Designing a minibinder against a DUF86 domain-containing protein

A helical surface crowded with charged side chains is awkward to bind. Acids and bases are comfortable in water, so a binder that covers them must repay the lost hydration with well-placed partners, while making use of whatever nonpolar surface lies between them. The site on this target, a DUF86 domain-containing protein, posed that problem to a 92-residue minibinder.

The target sequence: MDREKIIKILSDIDKYLKDLEGRKIVSLGDLRNLEKYYACSMILFSLLNRVIDLGQEIVISKKFGMPSSYKDIFRLLYERRIVNKKNFEGLKKFVDLRNALSHEYYRADEKKIFDALQEIEQVEKFVSEAKNFLKKN

The starting binder sequence: MLTFEELRAKGNALLAKARAGEAANSAEARREMDAIHDGLVARLKERFPERGTVARIMKEDAEHFGFETEKDFARVLDNTVLYIELYEEEEQ

In silico complex, binder last:
Amino acid sequence: MDREKIIKILSDIDKYLKDLEGRKIVSLGDLRNLEKYYACSMILFSLLNRVIDLGQEIVISKKFGMPSSYKDIFRLLYERRIVNKKNFEGLKKFVDLRNALSHEYYRADEKKIFDALQEIEQVEKFVSEAKNFLKKN
Amino acid sequence: MLTFEELRAKGNALLAKARAGEAANSAEARREMDAIHDGLVARLKERFPERGTVARIMKEDAEHFGFETEKDFARVLDNTVLYIELYEEEEQ
């Protein structure tokens, strides 16, 4: 396990979560402001890439299998009971959002972004469970 | 100088007080949070002097969060404790 890589990933995730909280998006209407929309989109994209990186680092370092996709990373963690079913389903939706956010000229629907923000605790839950797993293993 | 375990315990006690609404002065609580974190950084540097990158990450975390809320402090404390524990496990 590359401990410095994991430490940097965990640090980045918490920083992006703090940055996202600082955007103070409390309604769908807030995302009609272009500055808030692009800031949230950029922060979410960066956050979700690091969440995938964290999951992948655990799967590879603990030899849980060879994931065939970003969603497969979280399926392997679910099978090992590191994440529960609700968290796994939420993380799959975040992978879909990450892919939508990666398009150069296509912007993700504001409602999809807002709905993801309403479920951001699923990211926090995953990070907490990953930290608990790393302490024990 | 406090040990890692003593600093961890002080950090958890301060966090419990903040969650209970017992923080009497945010400036004083902020200074105590900074002192606890500085001690934890010092313990990492003492035990693992070759891990300067990790010590730098710990300081960047504290600067980024600024200890404005108990959630900020909880994130930094939890991460700092984990970082030290990951390297202690490696030595054993």
């Amino acid at each position: 396990m590359d401990r410095e890589k994991i430490i940097k990933i965990l640090s980045d995730i918490d920083k992006y979560l703090k940055d996202l909280e600082g955007r103070k998006i409390v309604s769908l209407g807030d995302l009609r402001n272009l500055e808030k929309y692009y800031a949230c989109s950029m922060i979410l994209f960066s956050l979700l890439n690091r969440v995938i990186d964290l999951g992948q680092e655990i799967v590879i370092s603990k030899k849980f299998g060879m994931p065939s996709s970003y969603k497969d990373i979280f399926r392997l963690l679910y099978e090992r009971r590191i994440v529960n079913k609700k968290n796994f389903e939420g993380l799959k939706k975040f992978v879909d959002l990450r892919n939508a956010l990666s398009h150069e000229y296509y912007r993700a629907d504001e409602k999809k972004i807002f709905d993801a923000l309403q479920e951001i605790e699923q990211v926090e839950k995953f990070v907490s469970e990953a930290k608990n797993f790393l302490k024990k293993n | 100088m406090l040990t890692f375990e003593e600093l961890r315990a002080k950090g958890n006690a301060l966090l419990a007080k903040a969650r209970a609404g017992e923080a009497a002065n945010s400036a004083e609580a902020r200074r105590e949070m900074d002192a606890i974190h500085d001690g934890l950084v010092a313990r990492l540097k003492e035990r693992f002097p070759e891990r300067g990158t990790v010590a730098r990450i710990m300081k960047e975390d504290a600067e980024h969060f600024g200890f404005e809320t108990e959630k900020d402090f909880a994130r930094v404390l939890d991460n700092t404790v984990l970082y030290i524990e990951l390297y202690e496990e490696e030595e054993q």

All structures and binding effects here were computed, and would need experiments to confirm them. The binder faced the target with its third and fourth helices. Each round made one mutation in the baseline, meaning the best design up to that point.

Round 1 made D72T in helix 4, where the binder's Asp72 formed a salt bridge with the target's Lys18. The binder bearing D72T was predicted to perform far worse than the baseline, and the mutation was dropped. The variant could not be placed reliably on the target. Threonine is neutral and a poor helix former, so either lost charge pairing or a disturbed helix could have been responsible.

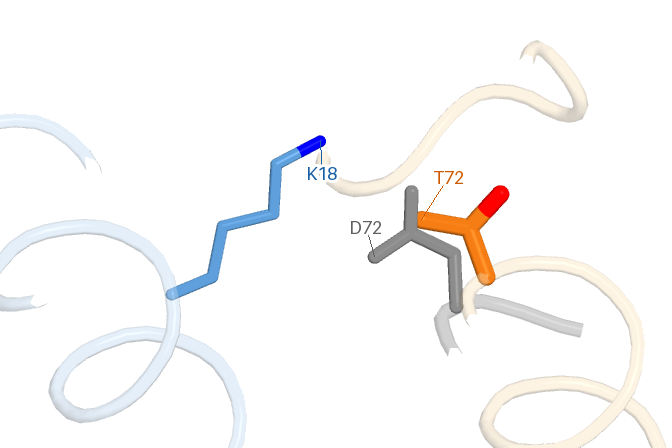
D72T is shown beside the target's Lys18, with the old side chain in gray, the new one in orange and the target residue in blue. In every panel, a dashed line is a polar contact in that particular model; the discussion ignores those that don't recur across predictions.

Round 2 made D61F in helix 3. The binder's Asp61 hydrogen-bonded to the target's Ser11 and paired with its Lys15. In silico, D61F lowered affinity, and it was not kept. Phenylalanine lay against target Asp14 and Lys15, while binder Glu60 lost its bridge to Lys15 and binder Asp72 came near the like-charged target Glu21. Nonpolar contact was probably poor compensation for the polar bonds given up.

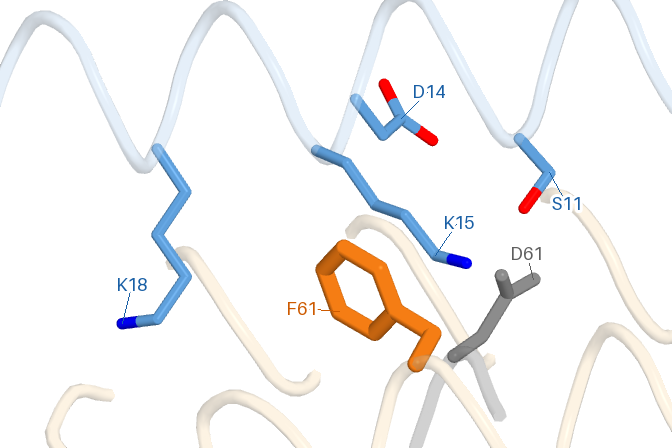
D61F is shown with the target's Ser11, Asp14, Lys15 and Lys18.

Round 3 made D78E, lengthening a helix 4 acid that paired with the target's Lys135. The calculation placed D78E about level with the baseline, which stayed unchanged. Glu78 found no lasting partner, and binder Arg75 lost its bridge to target Glu21. Meanwhile binder Arg51 and Glu85 met target Glu4 and Lys135, respectively, and binder Arg56 approached the like-charged target Lys8. The gains and losses may have cancelled.

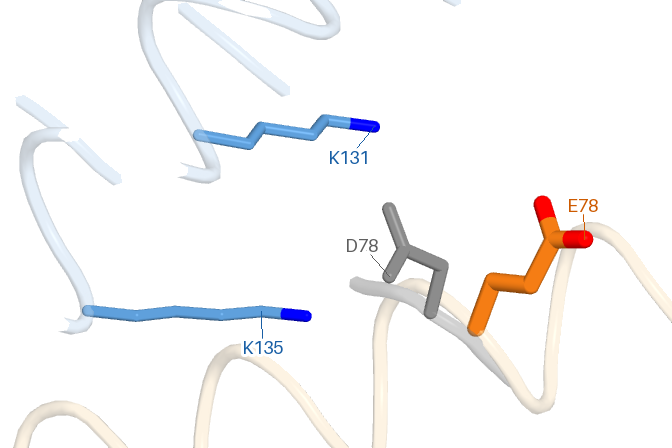
D78E is shown with the target's Lys131 and Lys135.

Round 4 made K71R in helix 4, where the binder's Lys71 formed salt bridges with the target's Glu21 and Glu124. The binder bearing K71R underperformed the baseline in the prediction, so lysine stayed. Arginine bridged the same glutamates, leaving the loss unexplained by the contacts. A swap that conserves charge is not necessarily harmless.

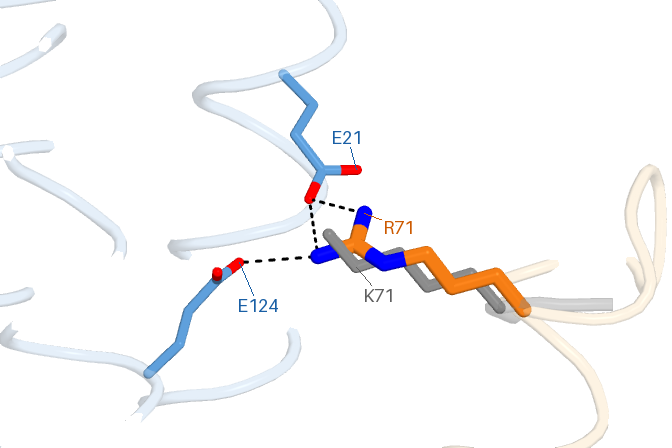
K71R is shown with the target's Glu21 and Glu124.

Round 5 made R75F, one turn further along. The binder's Arg75 rested against the target's Asp14 and formed salt bridges with its Glu21 and Glu124. R75F was expected to lower affinity and was discarded. The ring held no consistent contact with the target, presumably because an uncharged aromatic group had little to offer this cluster of acids.

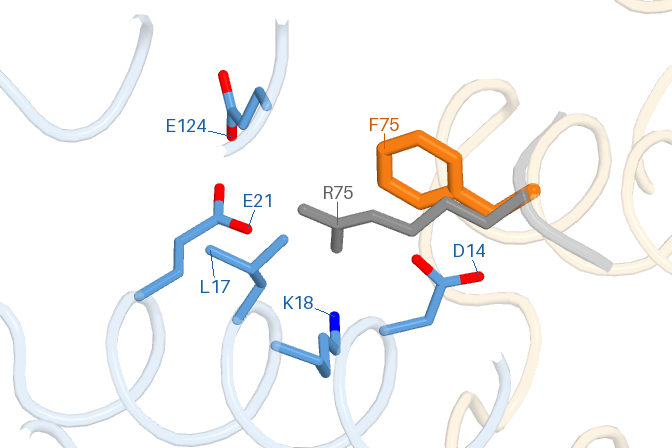
R75F is shown with the target's Asp14, Leu17, Lys18, Glu21 and Glu124.

Round 6 made T53D in helix 3, where the binder's Thr53 touched the target's Glu4. Modelling put T53D roughly level with the baseline, and threonine was retained. The new aspartate sat close to Glu4, acid beside acid. The repulsion may have cost little because water can screen charges at the edge of an interface.

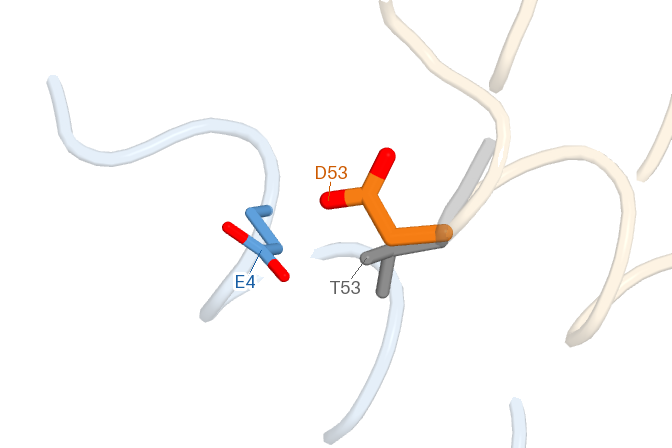
T53D is shown with the target's Glu4.

Round 7 made L82F in helix 4. The binder's Leu82 lay against the target's Lys131 and Lys135. The binder bearing L82F was predicted to outperform the baseline and took its place. Phenylalanine kept the lysine contacts and also reached target Leu10 and Leu134, although binder Glu60 lost its bridge to target Lys15. The larger, flat side chain probably covered nonpolar surface that leucine had left exposed.

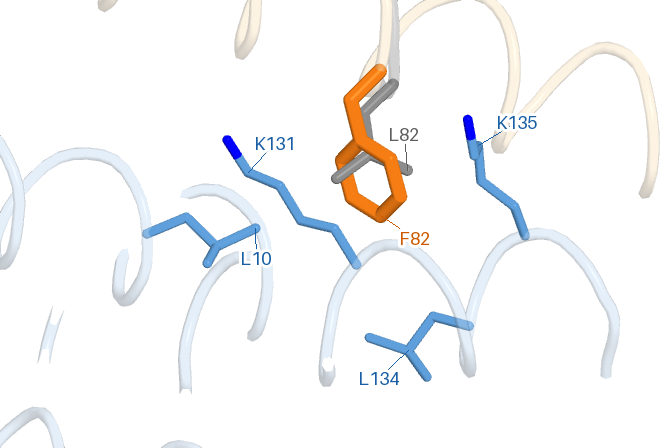
L82F is shown with the target's Leu10, Lys131, Leu134 and Lys135.

Round 8 made R75V on the new baseline, removing the binder arginine that engaged the target's Asp14, Glu21 and Glu124. In silico, R75V lowered affinity sharply, and it was rejected. No trustworthy bound arrangement emerged. Valine has neither the length nor the positive charge to pair with those glutamates, which was the likely difficulty.

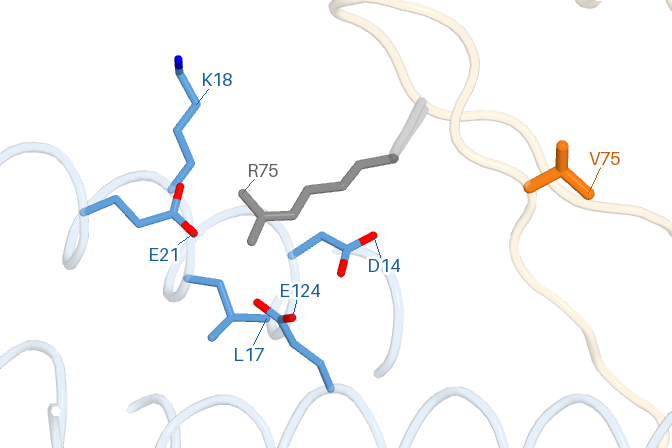
R75V is overlaid on the baseline's pose, with the target's Asp14, Leu17, Lys18, Glu21 and Glu124.

Round 9 made F82Y, adding a hydroxyl to the binder ring that touched the target's Leu10, Lys131, Leu134 and Lys135. The calculation ranked F82Y about even with the baseline, so phenylalanine stayed. Tyrosine kept all those neighbours except Leu134 and hydrogen-bonded to the backbone of target Lys131. Binder Glu60 regained its bridge to target Lys15, binder Glu85 met target Lys135, and binder Asp72 lost its packing against target Lys18. An aromatic ring reaching Leu10 seemed to be the useful feature, with no net benefit from the hydroxyl.

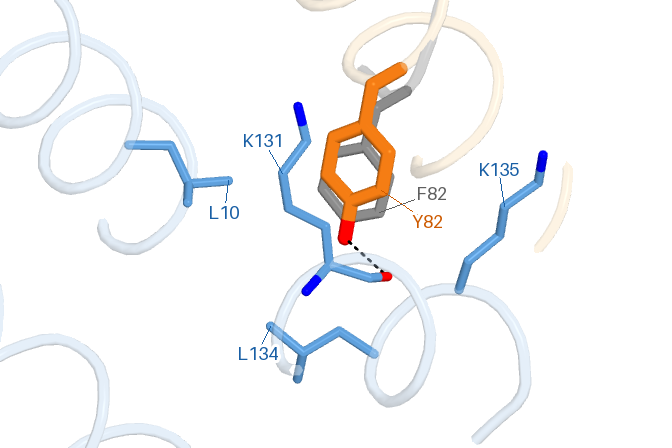
F82Y is shown with the target's Leu10, Lys131, Leu134 and Lys135.

Round 10 made R75N, putting a neutral polar group where the binder's arginine met the target's Asp14, Glu21 and Glu124. The binder bearing R75N fell short of the baseline in the prediction and was set aside. Asparagine made no stable contact. Binder Arg51 and Thr53 gained interactions with target Glu4, but binder Val54 and Phe82 lost touch with target Ile7 and Lys135, respectively, and binder Arg56 neared the positive target Lys8. Polarity alone apparently could not replace a long, charged side chain.

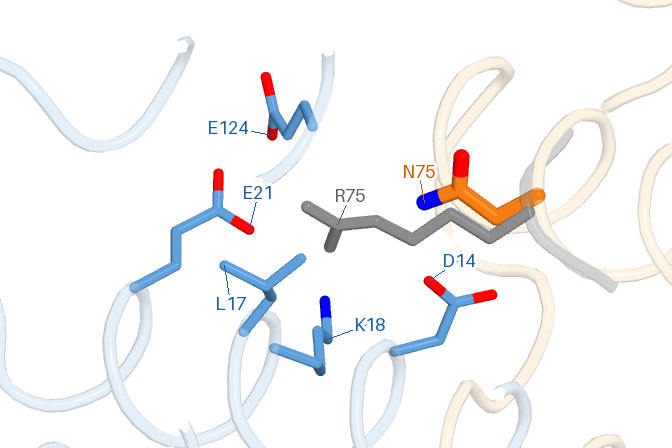
R75N is shown with the target's Asp14, Leu17, Lys18, Glu21 and Glu124.

Round 11 made E60M in helix 3. In this baseline, the binder's Glu60 only grazed the target's Lys15. E60M was expected to leave affinity about the same and was not adopted. Methionine settled against nothing on the target, so the exchange probably gave up little and added little.

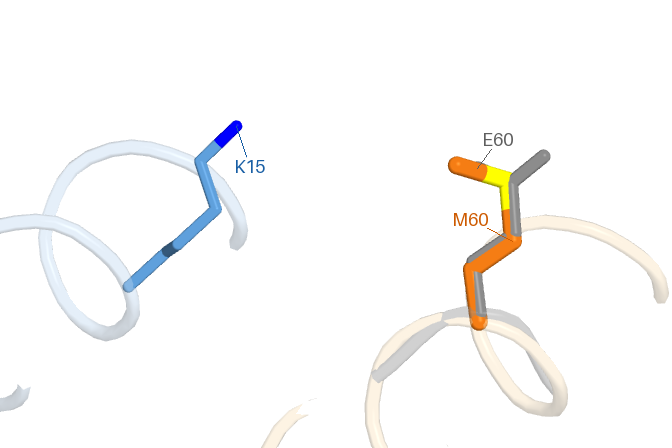
E60M is shown with the target's Lys15.

Round 12 made Y87L in helix 4, where the binder's Tyr87 leaned on the target's Arg3 and Ile7. Modelling placed Y87L on a par with the baseline, and tyrosine remained. Leucine had no persistent target contact, binder Thr53 left target Glu4, and binder Ile57 left target Ile7 and Lys8. However, binder Arg51 formed a salt bridge with Glu4 and binder Met58 moved against Ile7, suggesting that other side chains could compensate at this end of the site.

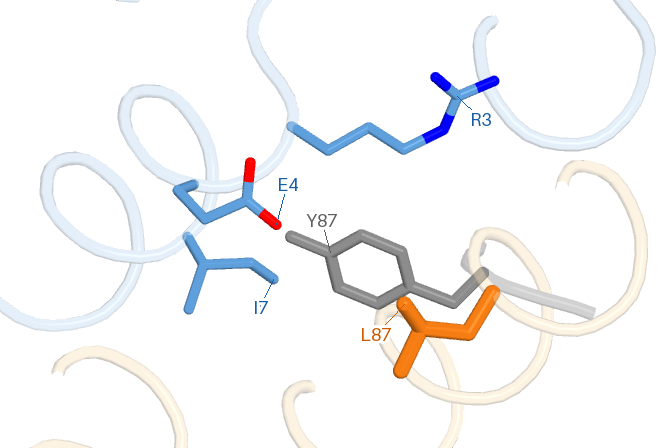
Y87L is shown with the target's Arg3, Glu4 and Ile7.

Round 13 made R75L, again replacing the binder arginine that lay on the target's Asp14 and bridged its Glu21 and Glu124. The binder bearing R75L was predicted to fare much worse than the baseline, and arginine stayed. The modelling found no dependable position for this variant on the target. Leucine suits helices well, so the missing charge and reach were a likelier cause than a weakened helix.

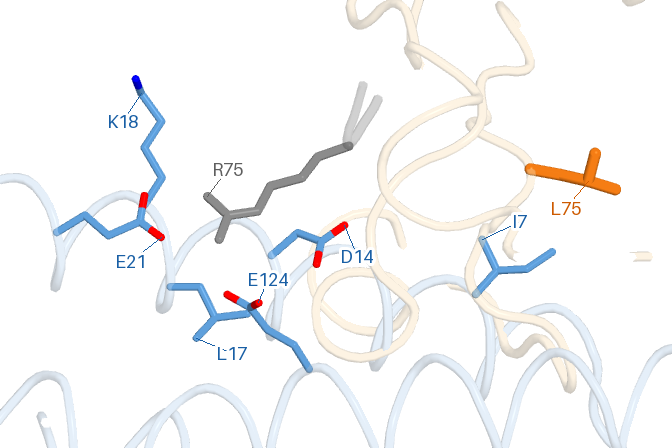
R75L is overlaid on the baseline's pose, with target residues including Asp14, Leu17, Glu21 and Glu124.

Round 14 made F82I, removing the binder ring that spanned the target's Leu10, Lys131, Leu134 and Lys135. In silico, F82I lowered affinity greatly, and it was discarded. Isoleucine touched only the lysines, while binder Glu60 recovered its bridge to target Lys15. Losing the target's leucines supported the idea that this position benefited from an aromatic ring's reach, and isoleucine's branching next to the backbone may have added to the cost.

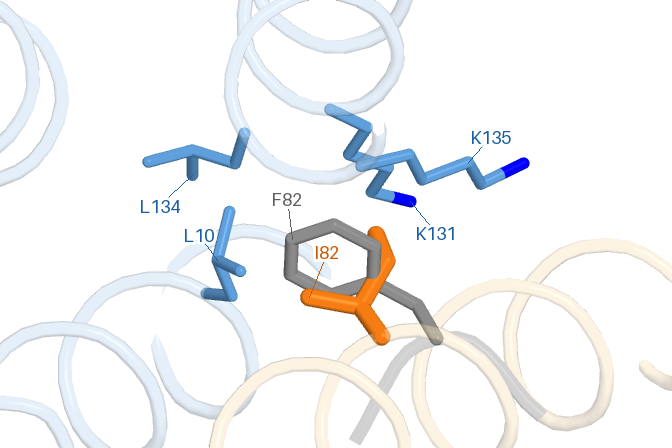
F82I is shown with the target's Leu10, Lys131, Leu134 and Lys135.

Round 15 made N79V in helix 4, where the binder's Asn79 hydrogen-bonded to the target's Asp14 and Lys131. The calculation put N79V far below the baseline, so asparagine was kept. Valine merely brushed those residues, though binder Phe65 gained a backbone hydrogen bond with target Lys18. An amide can donate a hydrogen bond to an acid while accepting one from a lysine. Valine's side chain can do neither, and probably left those charges poorly satisfied.

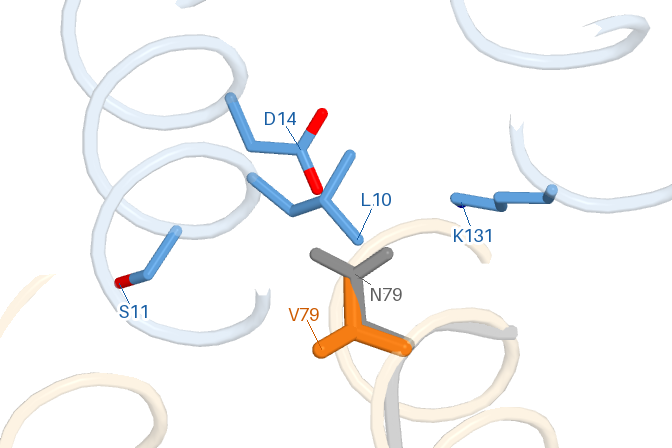
N79V is shown with the target's Leu10, Ser11, Asp14 and Lys131.

Round 16 made F65M in helix 3, where the binder's Phe65 lay against the target's Asp14, Lys15 and Lys18. The binder bearing F65M was predicted to outperform the baseline by a wide margin, and the mutation was carried forward. Methionine stayed against Asp14 and Lys18, binder Arg75 gained contact with target Leu17, and binder Thr53 lost contact with target Glu4. A slim, flexible chain may have fitted among these charged residues better than a rigid ring, although the contacts alone did not explain so large a gain.

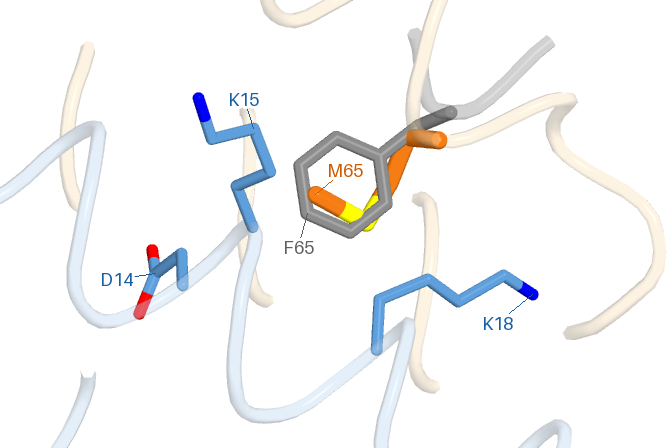
F65M is shown with the target's Asp14, Lys15 and Lys18.

The best design overall carried L82F and F65M. It was predicted to be far better than the starting binder, and its interface was modelled with confidence.

The final binder sequence: MLTFEELRAKGNALLAKARAGEAANSAEARREMDAIHDGLVARLKERFPERGTVARIMKEDAEHMGFETEKDFARVLDNTVFYIELYEEEEQ

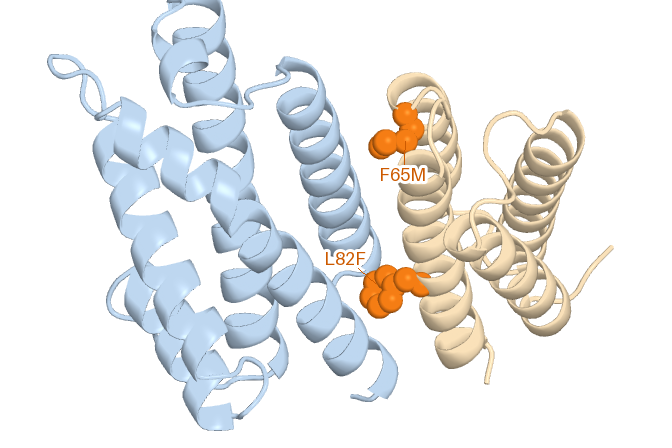
The whole final complex is shown with the target in pale blue, the binder in pale orange and the side chains changed by F65M and L82F as orange spheres.

Taken together, the predictions favored a binder that met this target's charges with matching polar groups along helix 4. That meant binder Arg75 facing the acidic patch around target Glu21, lysine in preference to arginine at binder position 71, binder Asp72 opposite target Lys18, and binder Asn79 between target Asp14 and Lys131. On helix 3, they favored keeping binder Asp61 beside target Ser11. The predicted gains came from reshaping side chains that were already nonpolar: an aromatic ring at binder position 82, either phenylalanine or tyrosine, to reach target Leu10, and methionine at binder position 65 against target Asp14 and Lys18.

Binder positions 53, 60, 78 and 87 each tolerated the one substitution tried there. The changes to avoid, by these predictions, were giving position 75 an uncharged side chain, trading the polar partners at 61, 72 or 79 for less polar ones, and replacing the ring at 82 with a shorter, branched side chain.